The target is the filamentation induced by cAMP protein Fic from Halobacteria, or possibly one domain of it. The site spans helix, strand and loop, with exposed hydrophobic side chains lying between acidic residues and a basic loop.

Target sequence: MVAVLSAWCAVTDNEAHQRANLTVDLREDYQQRYQSERSGNILQLVMQLFEDPYLDVNTAADWLDVEYSTENRLVGQLEEDGILEELTRKKRNRFYRASEVFEIINKPIDQL

Starting binder, a 70-residue minibinder: SDEEERDDIIEFLFYVYRAARLAKKQGASKESIKKLLKAAFEFVKKNAKNKENIKFAKKMLKDIEKIVLQ

Co-folded model of the target and the binder:
């Protein structure tokens, strides 16, 4: 009897569960922010950041099958919205990191 | 310039990241991935001139390791 109750209570690894909950909440927030955009490109781009939090403009443009100028505009909107942070300073192909997604993955759970 | 060196390092580390990510998806061991990232850092140390850029690369490679091996 006690061993069964102890096994039930011991199943939880709270750190992985907490990160998953934070990820779901952030995904819902991003979806709500961008789901009404007429083009699906920006929502598609934002949701990809949960698969890969690093982005360069050339690779993302190829992935979305859009011209570089179109992709640069989408990335600029996400930077203005606080979703992306540019890592490069002068390079023509700009490189970005998804700050909030990156923090969920990389920070110790007690700092989230 | 030092800023151009930093941007070149970022571009290089993005290629390393994508190679490591692909290798992990294809079943590479944690040890193999750590060796790849260590080799990337040794390359940066040998070729970079600015000490702050080398420190940046070390930090970025630690972040890459966490993302790939999570």
């Amino acid at each position: 009897m006690v061993a069964v109750l102890s096994a039930w209570c011991a199943v939880t690894d709270n750190e992985a569960h907490q990160r998953a909950n934070l990820t779901v909440d952030l995904r819902e927030d991003y979806q709500q922010r961008y789901q009404s955009e007429r083009s699906g490109n920006i929502l598609q781009l934002v949701m990809q950041l949960f698969e890969d939090p690093y982005l360069d403009v050339n690779t993302a443009a190829d992935w979305l099958d859009v011209e570089y100028s179109t992709e640069n505009r989408l990335v600029g909107q996400l930077e203005e919205d606080g979703i992306l942070e540019e890592l490069t300073r002068k390079k023509r192909n700009r490189f970005y990191r998804a700050s909030e997604v990156f923090e969920i993955i990389n920070k110790p759970i007690d700092q989230l | 310039s030092d800023e151009e060196e930093r941007d070149d390092i970022i571009e290089f580390l993005f290629y390393v990241y994508r190679a490591a990510r692909l290798a992990k998806k294809q079943g590479a061991s944690k040890e193999s991935i750590k060796k790849l990232l260590k080799a990337a850092f040794e390359f940066v140390k040998k070729n970079a001139k600015n000490k702050e850029n080398i420190k940046f690369a070390k930090k970025m490679l630690k972040d890459i390791e966490k993302i790939v091996l999570q």

Binder helix 1 runs from the target's R89, K90 and K91, across L87, F95 and Y54, to D52. Helix 3 meets the target's P53, R97 and F102. All structures and binding effects here are computed estimates, with no experimental test. Every swap is in the binder, and each variant is built on and compared with the current lead, initially the starting design.

## Along helix 1

What do R6->D, F14->R and R18->G do together? R6 hydrogen-bonds to the target's L87 backbone, F14 lies against target Y54, L87 and F95, and R18 forms salt bridges with target D52 and D56.

Predicted binding is greatly reduced, with no reliable pose. Putting charge on a hydrophobic patch and deleting salt bridges could both contribute.

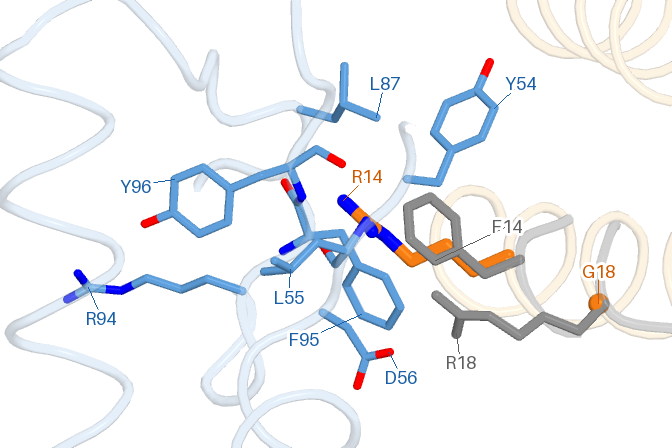
F14->R and R18->G are overlaid on the earlier pose near target Y54, D56 and F95, with old side chains gray, new ones orange and target residues blue. Dashes in these pictures mark polar contacts in a single prediction; some don't hold up in repeat predictions, and the text doesn't count them.

## Positions 7 and 17

How does the binder take D7->E with Y17->L? D7 hydrogen-bonds to the target backbone at R89, K90 and K91. Y17 rests on target Y54 and hydrogen-bonds to target D52.

Computed binding goes far down, and the binder's placement becomes uncertain. Glutamate may overreach the loop's backbone, while leucine has no group to bond with target D52.

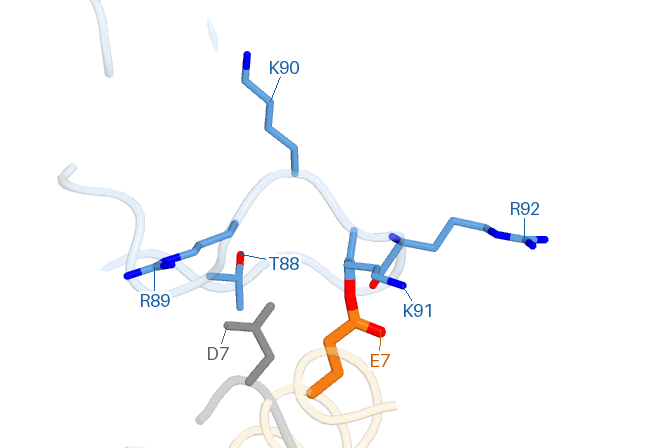
D7->E is shown beside target R89, K90 and K91.

## Three charged positions

What follows from E11->Y, R21->Y and D63->R? The original residues form salt bridges with target K91, D52 and R97, respectively.

This variant is far inferior by the score and yields no dependable complex. Lost charge pairing is a likely cause, perhaps compounded by R63 repelling target R97.

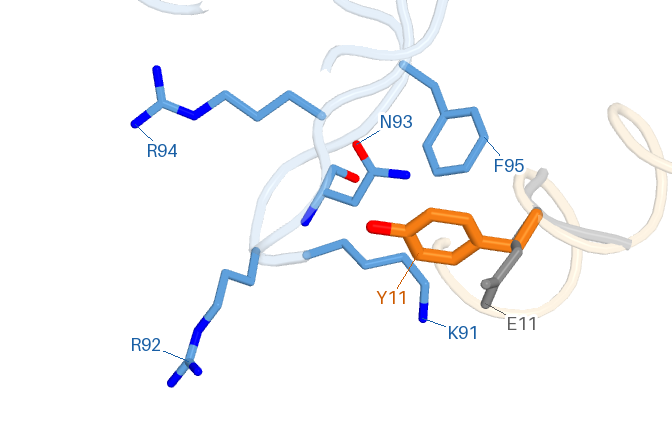
E11->Y is overlaid on the earlier pose near target K91 and F95.

## Two acids and a tyrosine

What about E3->W, D8->Q and Y17->I? E3 pairs with target R89 and K90, D8 with target K91, and Y17 bonds to target D52.

The swaps are expected to hurt badly, and no clear binding mode emerges. The binder gives up negative charge facing the basic loop as well as the tyrosine hydroxyl, and either might matter.

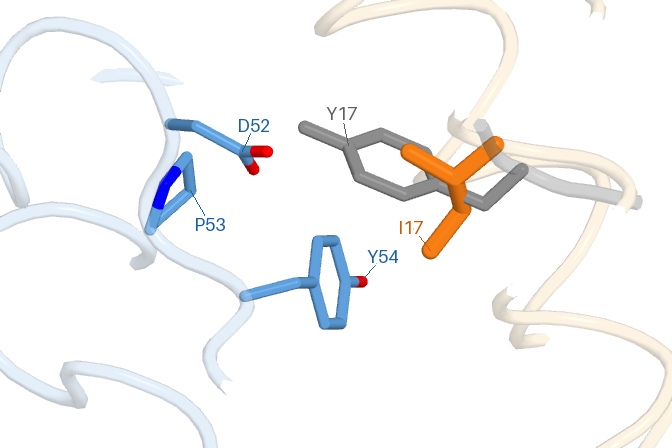
Y17->I appears with target D52, P53 and Y54.

## Positions 3 and 30

Where do E3->D and K30->E take the design? E3 forms salt bridges with target R89 and K90, while K30, on helix 2, has no lasting target contact.

Predicted binding is improved, and this variant becomes the current lead. D3 lies against both target residues, keeping the bridge to R89, and binder R6 now leans on R89 too. E30 stays off the interface. The shorter acid may fit more snugly, or added negative charge may suit the basic loop.

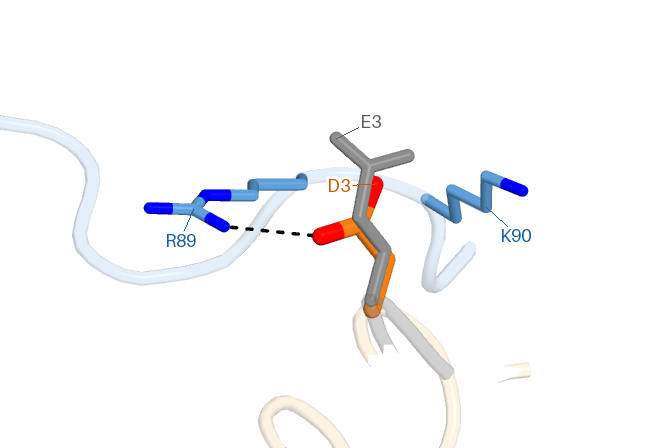
E3->D is shown next to target R89 and K90.

## The center and the tail

What comes of F14->M with Q70->Y? F14 covers target Y54, L55, D56, L87 and F95, whereas terminal Q70 only grazes target I105.

Predicted binding is essentially unchanged, so neither swap is kept. M14 retains only target Y54 and F95, while Y70 settles against target I105. Both swaps may be neutral, or they may offset each other.

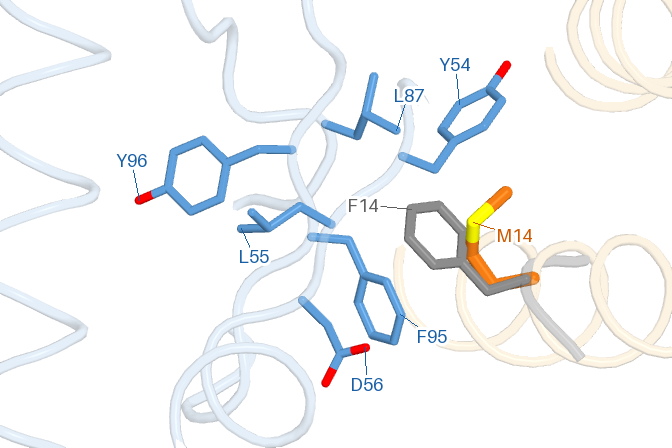
F14->M is drawn among target Y54, L87 and F95.

## Positions 7, 10 and 70

How do D7->Y, I10->L and Q70->Y fare? D7 grips the target's loop backbone, I10 sits against target L87, T88 and F95, and Q70 brushes target I105.

They are predicted to destabilize the complex severely, leaving its geometry unresolved. Y70 appeared in a neutral variant, so suspicion falls on losing the D7 carboxylate or altering the branching at position 10.

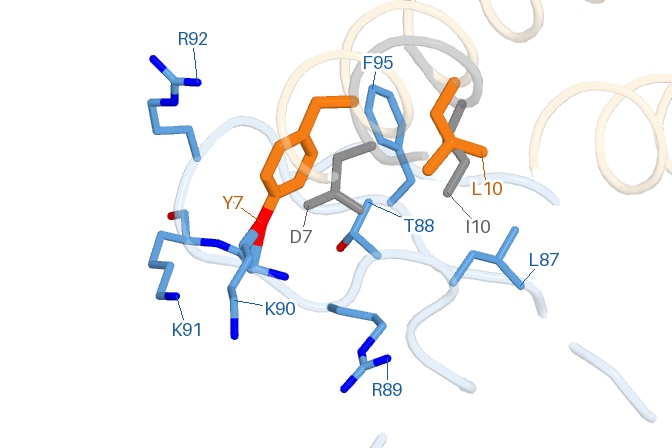
D7->Y and I10->L are shown near target L87, T88, K91 and F95.

## Neighboring aromatics

What happens with F14->L and Y17->W? Both original rings touch target Y54, and Y17 also bonds to target D52.

Computed binding drops steeply, without a trustworthy pose. Position 14 has accepted methionine, so leucine's branched shape or tryptophan's bulk and missing hydroxyl are likelier causes than the loss of the F14 ring.

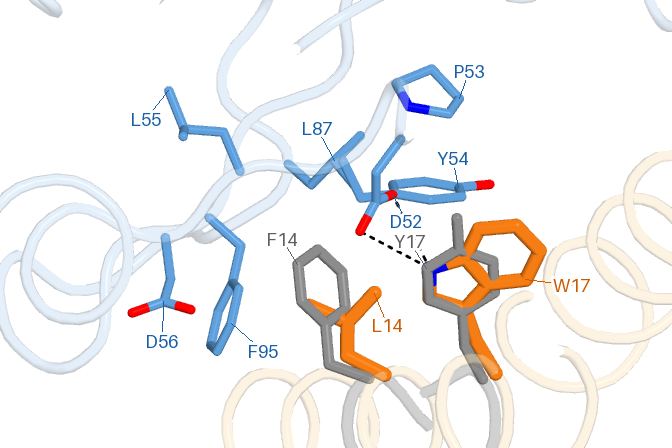
F14->L and Y17->W appear alongside target D52, Y54 and F95.

## Positions 6 and 63

What is the effect of R6->E and D63->M? R6 bonds to the target's L87 backbone and touches R89 despite their like charges. D63 pairs with target R97 and contacts F102.

Predicted binding is sharply reduced, and the model cannot place the binder with confidence. An acid near target R89 looks attractive, but glutamate cannot donate arginine's hydrogen bond, and methionine cannot form the salt bridge.

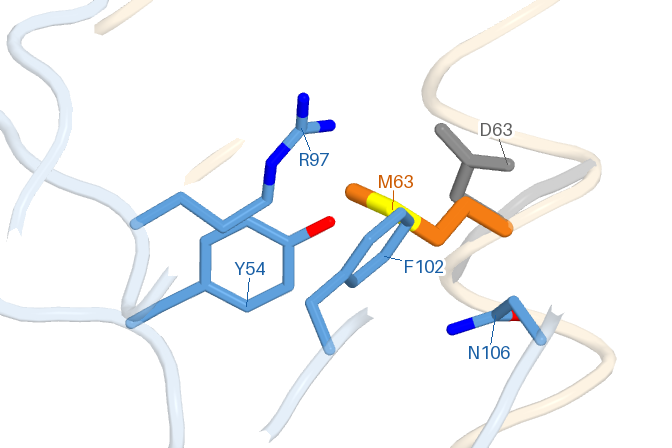
D63->M is overlaid on the earlier pose near target R97 and F102.

## Three histidines

How do R6->H, D7->H and Y17->H compare? R6 and D7 bond to the backbone of the target's L87 to K91 stretch, and Y17 to target D52.

The variant is much inferior by the score. H6 and H17 preserve their hydrogen bonds, but H7 trades the R89 to K91 backbone for that of target N93. Losing that grip is a plausible cause, since a carboxylate suits a row of backbone NH groups.

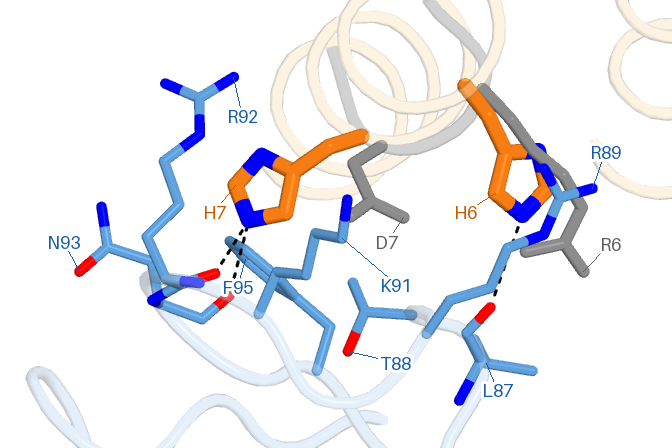
D7->H and R6->H are drawn with target L87, R89, K91 and N93.

## Helices 1 and 3

What results from R6->Y, D63->G and I67->L? R6 bonds to target L87, D63 pairs with target R97, and I67 touches target P53, Y54 and F102.

Computed binding goes down. Y6 keeps the backbone bond, and L67 exchanges target F102 for I105. G63 loses the salt bridge and hardly reaches the target, which may explain the decline; glycine also tends to weaken helices.

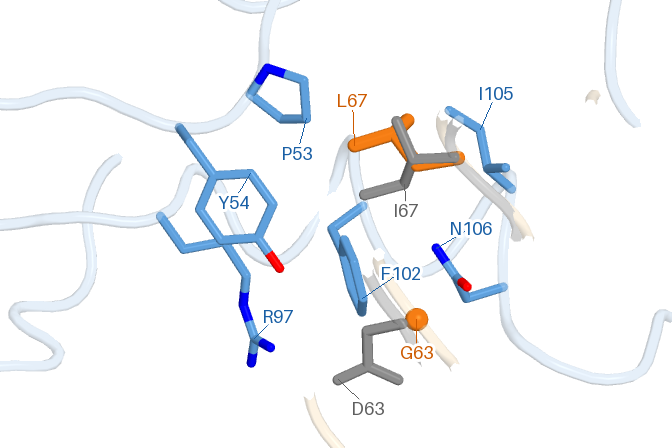
I67->L and D63->G are shown near target P53, R97, F102 and I105.

## Positions 7, 14 and 21

What do D7->E, F14->L and R21->M bring? D7 holds the target's basic loop, and F14 covers its hydrophobic center. R21 pairs with target D52 and bonds to the E51 backbone.

They are expected to hurt greatly, and no convincing arrangement is found. E7 and L14 each recur from variants that fared poorly, and M21 removes a salt bridge, so the cause cannot be singled out.

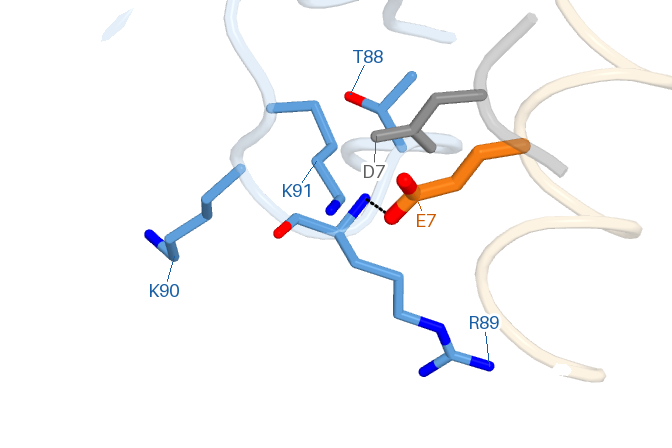
D7->E appears beside target T88, R89, K90 and K91.

## Three hydrophobic swaps

How does the interface respond to I10->V, F14->M and I67->F? I10 and F14 share target L87 and F95, while I67 meets target P53, Y54 and F102.

The combination is predicted to stabilize the complex and becomes the current lead. V10 keeps its partners, M14 touches target Y54 and F95, and F67 spans target P53, F102 and I105. Binder F56 and M60 now reach target L87, with M60 also meeting Y54, although salt bridges to target R89 and D56 disappear. Smaller residues on helix 1 may let helix 3 approach, but no swap earns the credit alone.

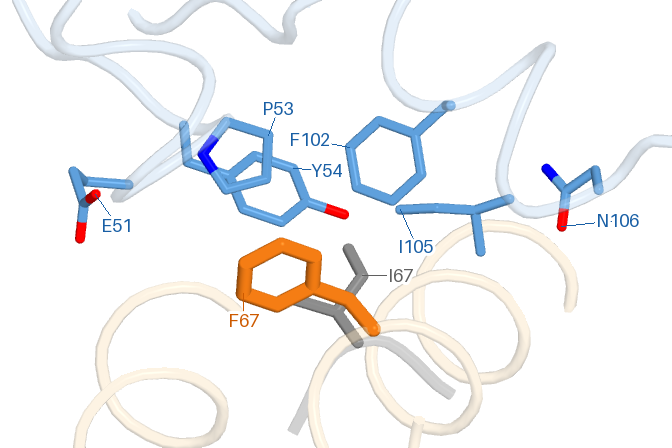
I67->F is shown among target P53, F102 and I105.

## Exchanging basic residues

What changes with R18->K and K66->R? R18 pairs with target D52, while K66 lies on target I105 and hydrogen-bonds to N106.

Predicted binding is heavily reduced, though both charges are retained. K18 switches to target D56, R66 only skims the target, and binder M60 loses target Y54 and L87. Side-chain shape appears to matter as well as charge.

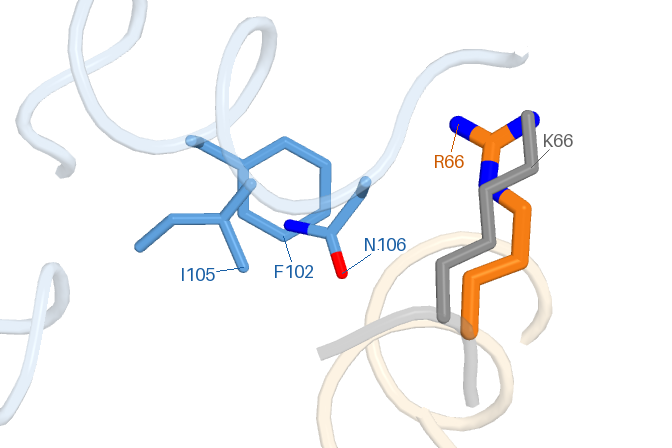
K66->R is drawn near target F102, I105 and N106.

## Positions 2 and 66

And if K66->R is paired with D2->K? K66 contacts target I105 and N106, and D2 has no persistent partner on the target.

Computed binding again falls a long way. K2 makes no steady contact, and R66 bonds to the target's N106 backbone, but binder F56 and M60 lose their hydrophobic contacts. M60 disengages in both R66 variants, suggesting that arginine displaces helix 3, although the charge reversal at position 2 could contribute.

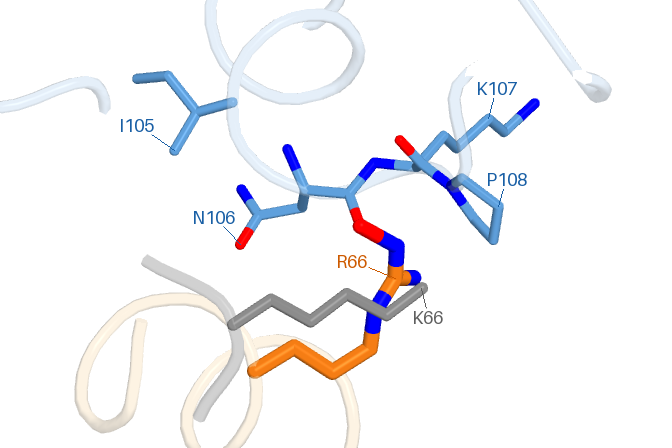
K66->R is shown with target I105, N106 and K107.

## Positions 23 and 62

What do A23->L and K62->R contribute? Neither original residue is in regular contact with the target.

Predicted binding stays about level, and the swaps are not carried forward. The new side chains also remain clear of the target, which probably explains the lack of effect.

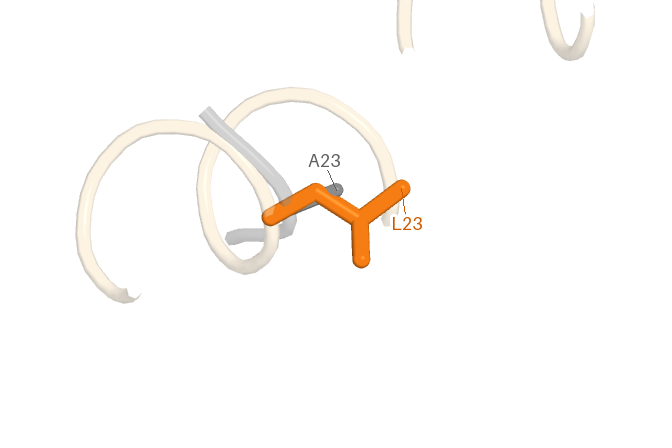
A23->L is shown with no target residue close enough to draw.

## Positions 6, 10 and 63

Where do R6->M, V10->E and D63->Y lead? R6 bonds to target L87, V10 nestles against target L87, T88 and F95, and D63 engages target R97, F102 and N106.

This variant is inferior by a wide margin in the score, with no credible pose. Burying glutamate against hydrophobic residues is probably costly, as is giving up the polar anchors.

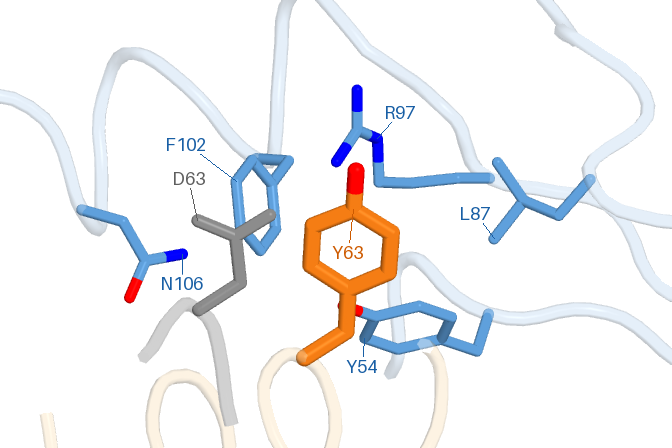
D63->Y appears near target R97, F102 and N106.

## Around target L87

How do R6->L and F56->E play out? R6 bonds to the backbone of target L87, and binder F56 rests against the same residue.

They are predicted to destabilize the complex substantially. L6 touches target R89 but lacks the hydrogen bond. E56 makes no stable contact, and binder M60 loses target Y54 and L87. Charge seems a poor replacement for hydrophobic cover here.

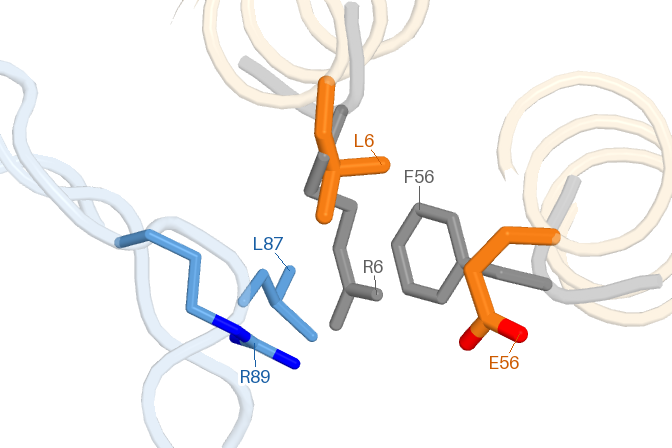
R6->L and F56->E are drawn with target L87 and R89.

## Around target P53

What is the result of Y17->H with F67->D? Y17 contacts target D52 and Y54, and F67 covers target P53, F102 and I105.

Computed binding plunges, and the pose is left in doubt. Histidine kept the D52 bond in an earlier variant, so an acid on the hydrophobic patch is the stronger suspect, though both H17 variants score poorly.

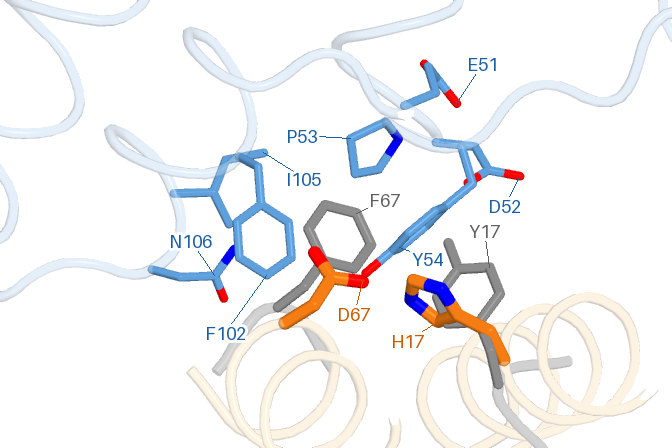
F67->D and Y17->H are shown near target D52, P53, Y54 and F102.

## What this target wants

The best design carries E3->D, K30->E, I10->V, F14->M and I67->F. Its predicted binding is greatly improved over the start, and its modeled interface is confident.

Final sequence: SDDEERDDIVEFLMYVYRAARLAKKQGASEESIKKLLKAAFEFVKKNAKNKENIKFAKKMLKDIEKFVLQ

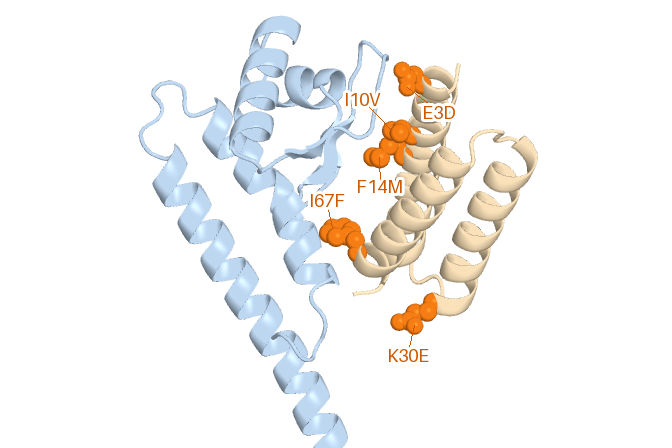
The whole final complex shows the target in pale blue, the binder in pale orange and side chains that differ from the start as orange spheres.

The predictions favor a hydrophobic center: binder V10, M14, F56 and M60 covering target Y54, L87 and F95, with aromatic F67 over target P53, F102 and I105.

Around it, they favor matched polar groups. The target's basic loop suits a short acid at binder position 3, D7 against its backbone and E11 beside K91, with binder R6 donating a hydrogen bond to target L87. Target D52 suits binder Y17, R18 and R21, while target R97 and N106 suit binder D63 and K66.

The predictions disfavor charge at binder positions 10, 14, 56 and 67, removal of the polar anchors, and even the conservative-looking D7->E and K66->R. Because every variant combines swaps, these preferences for individual positions remain inferences.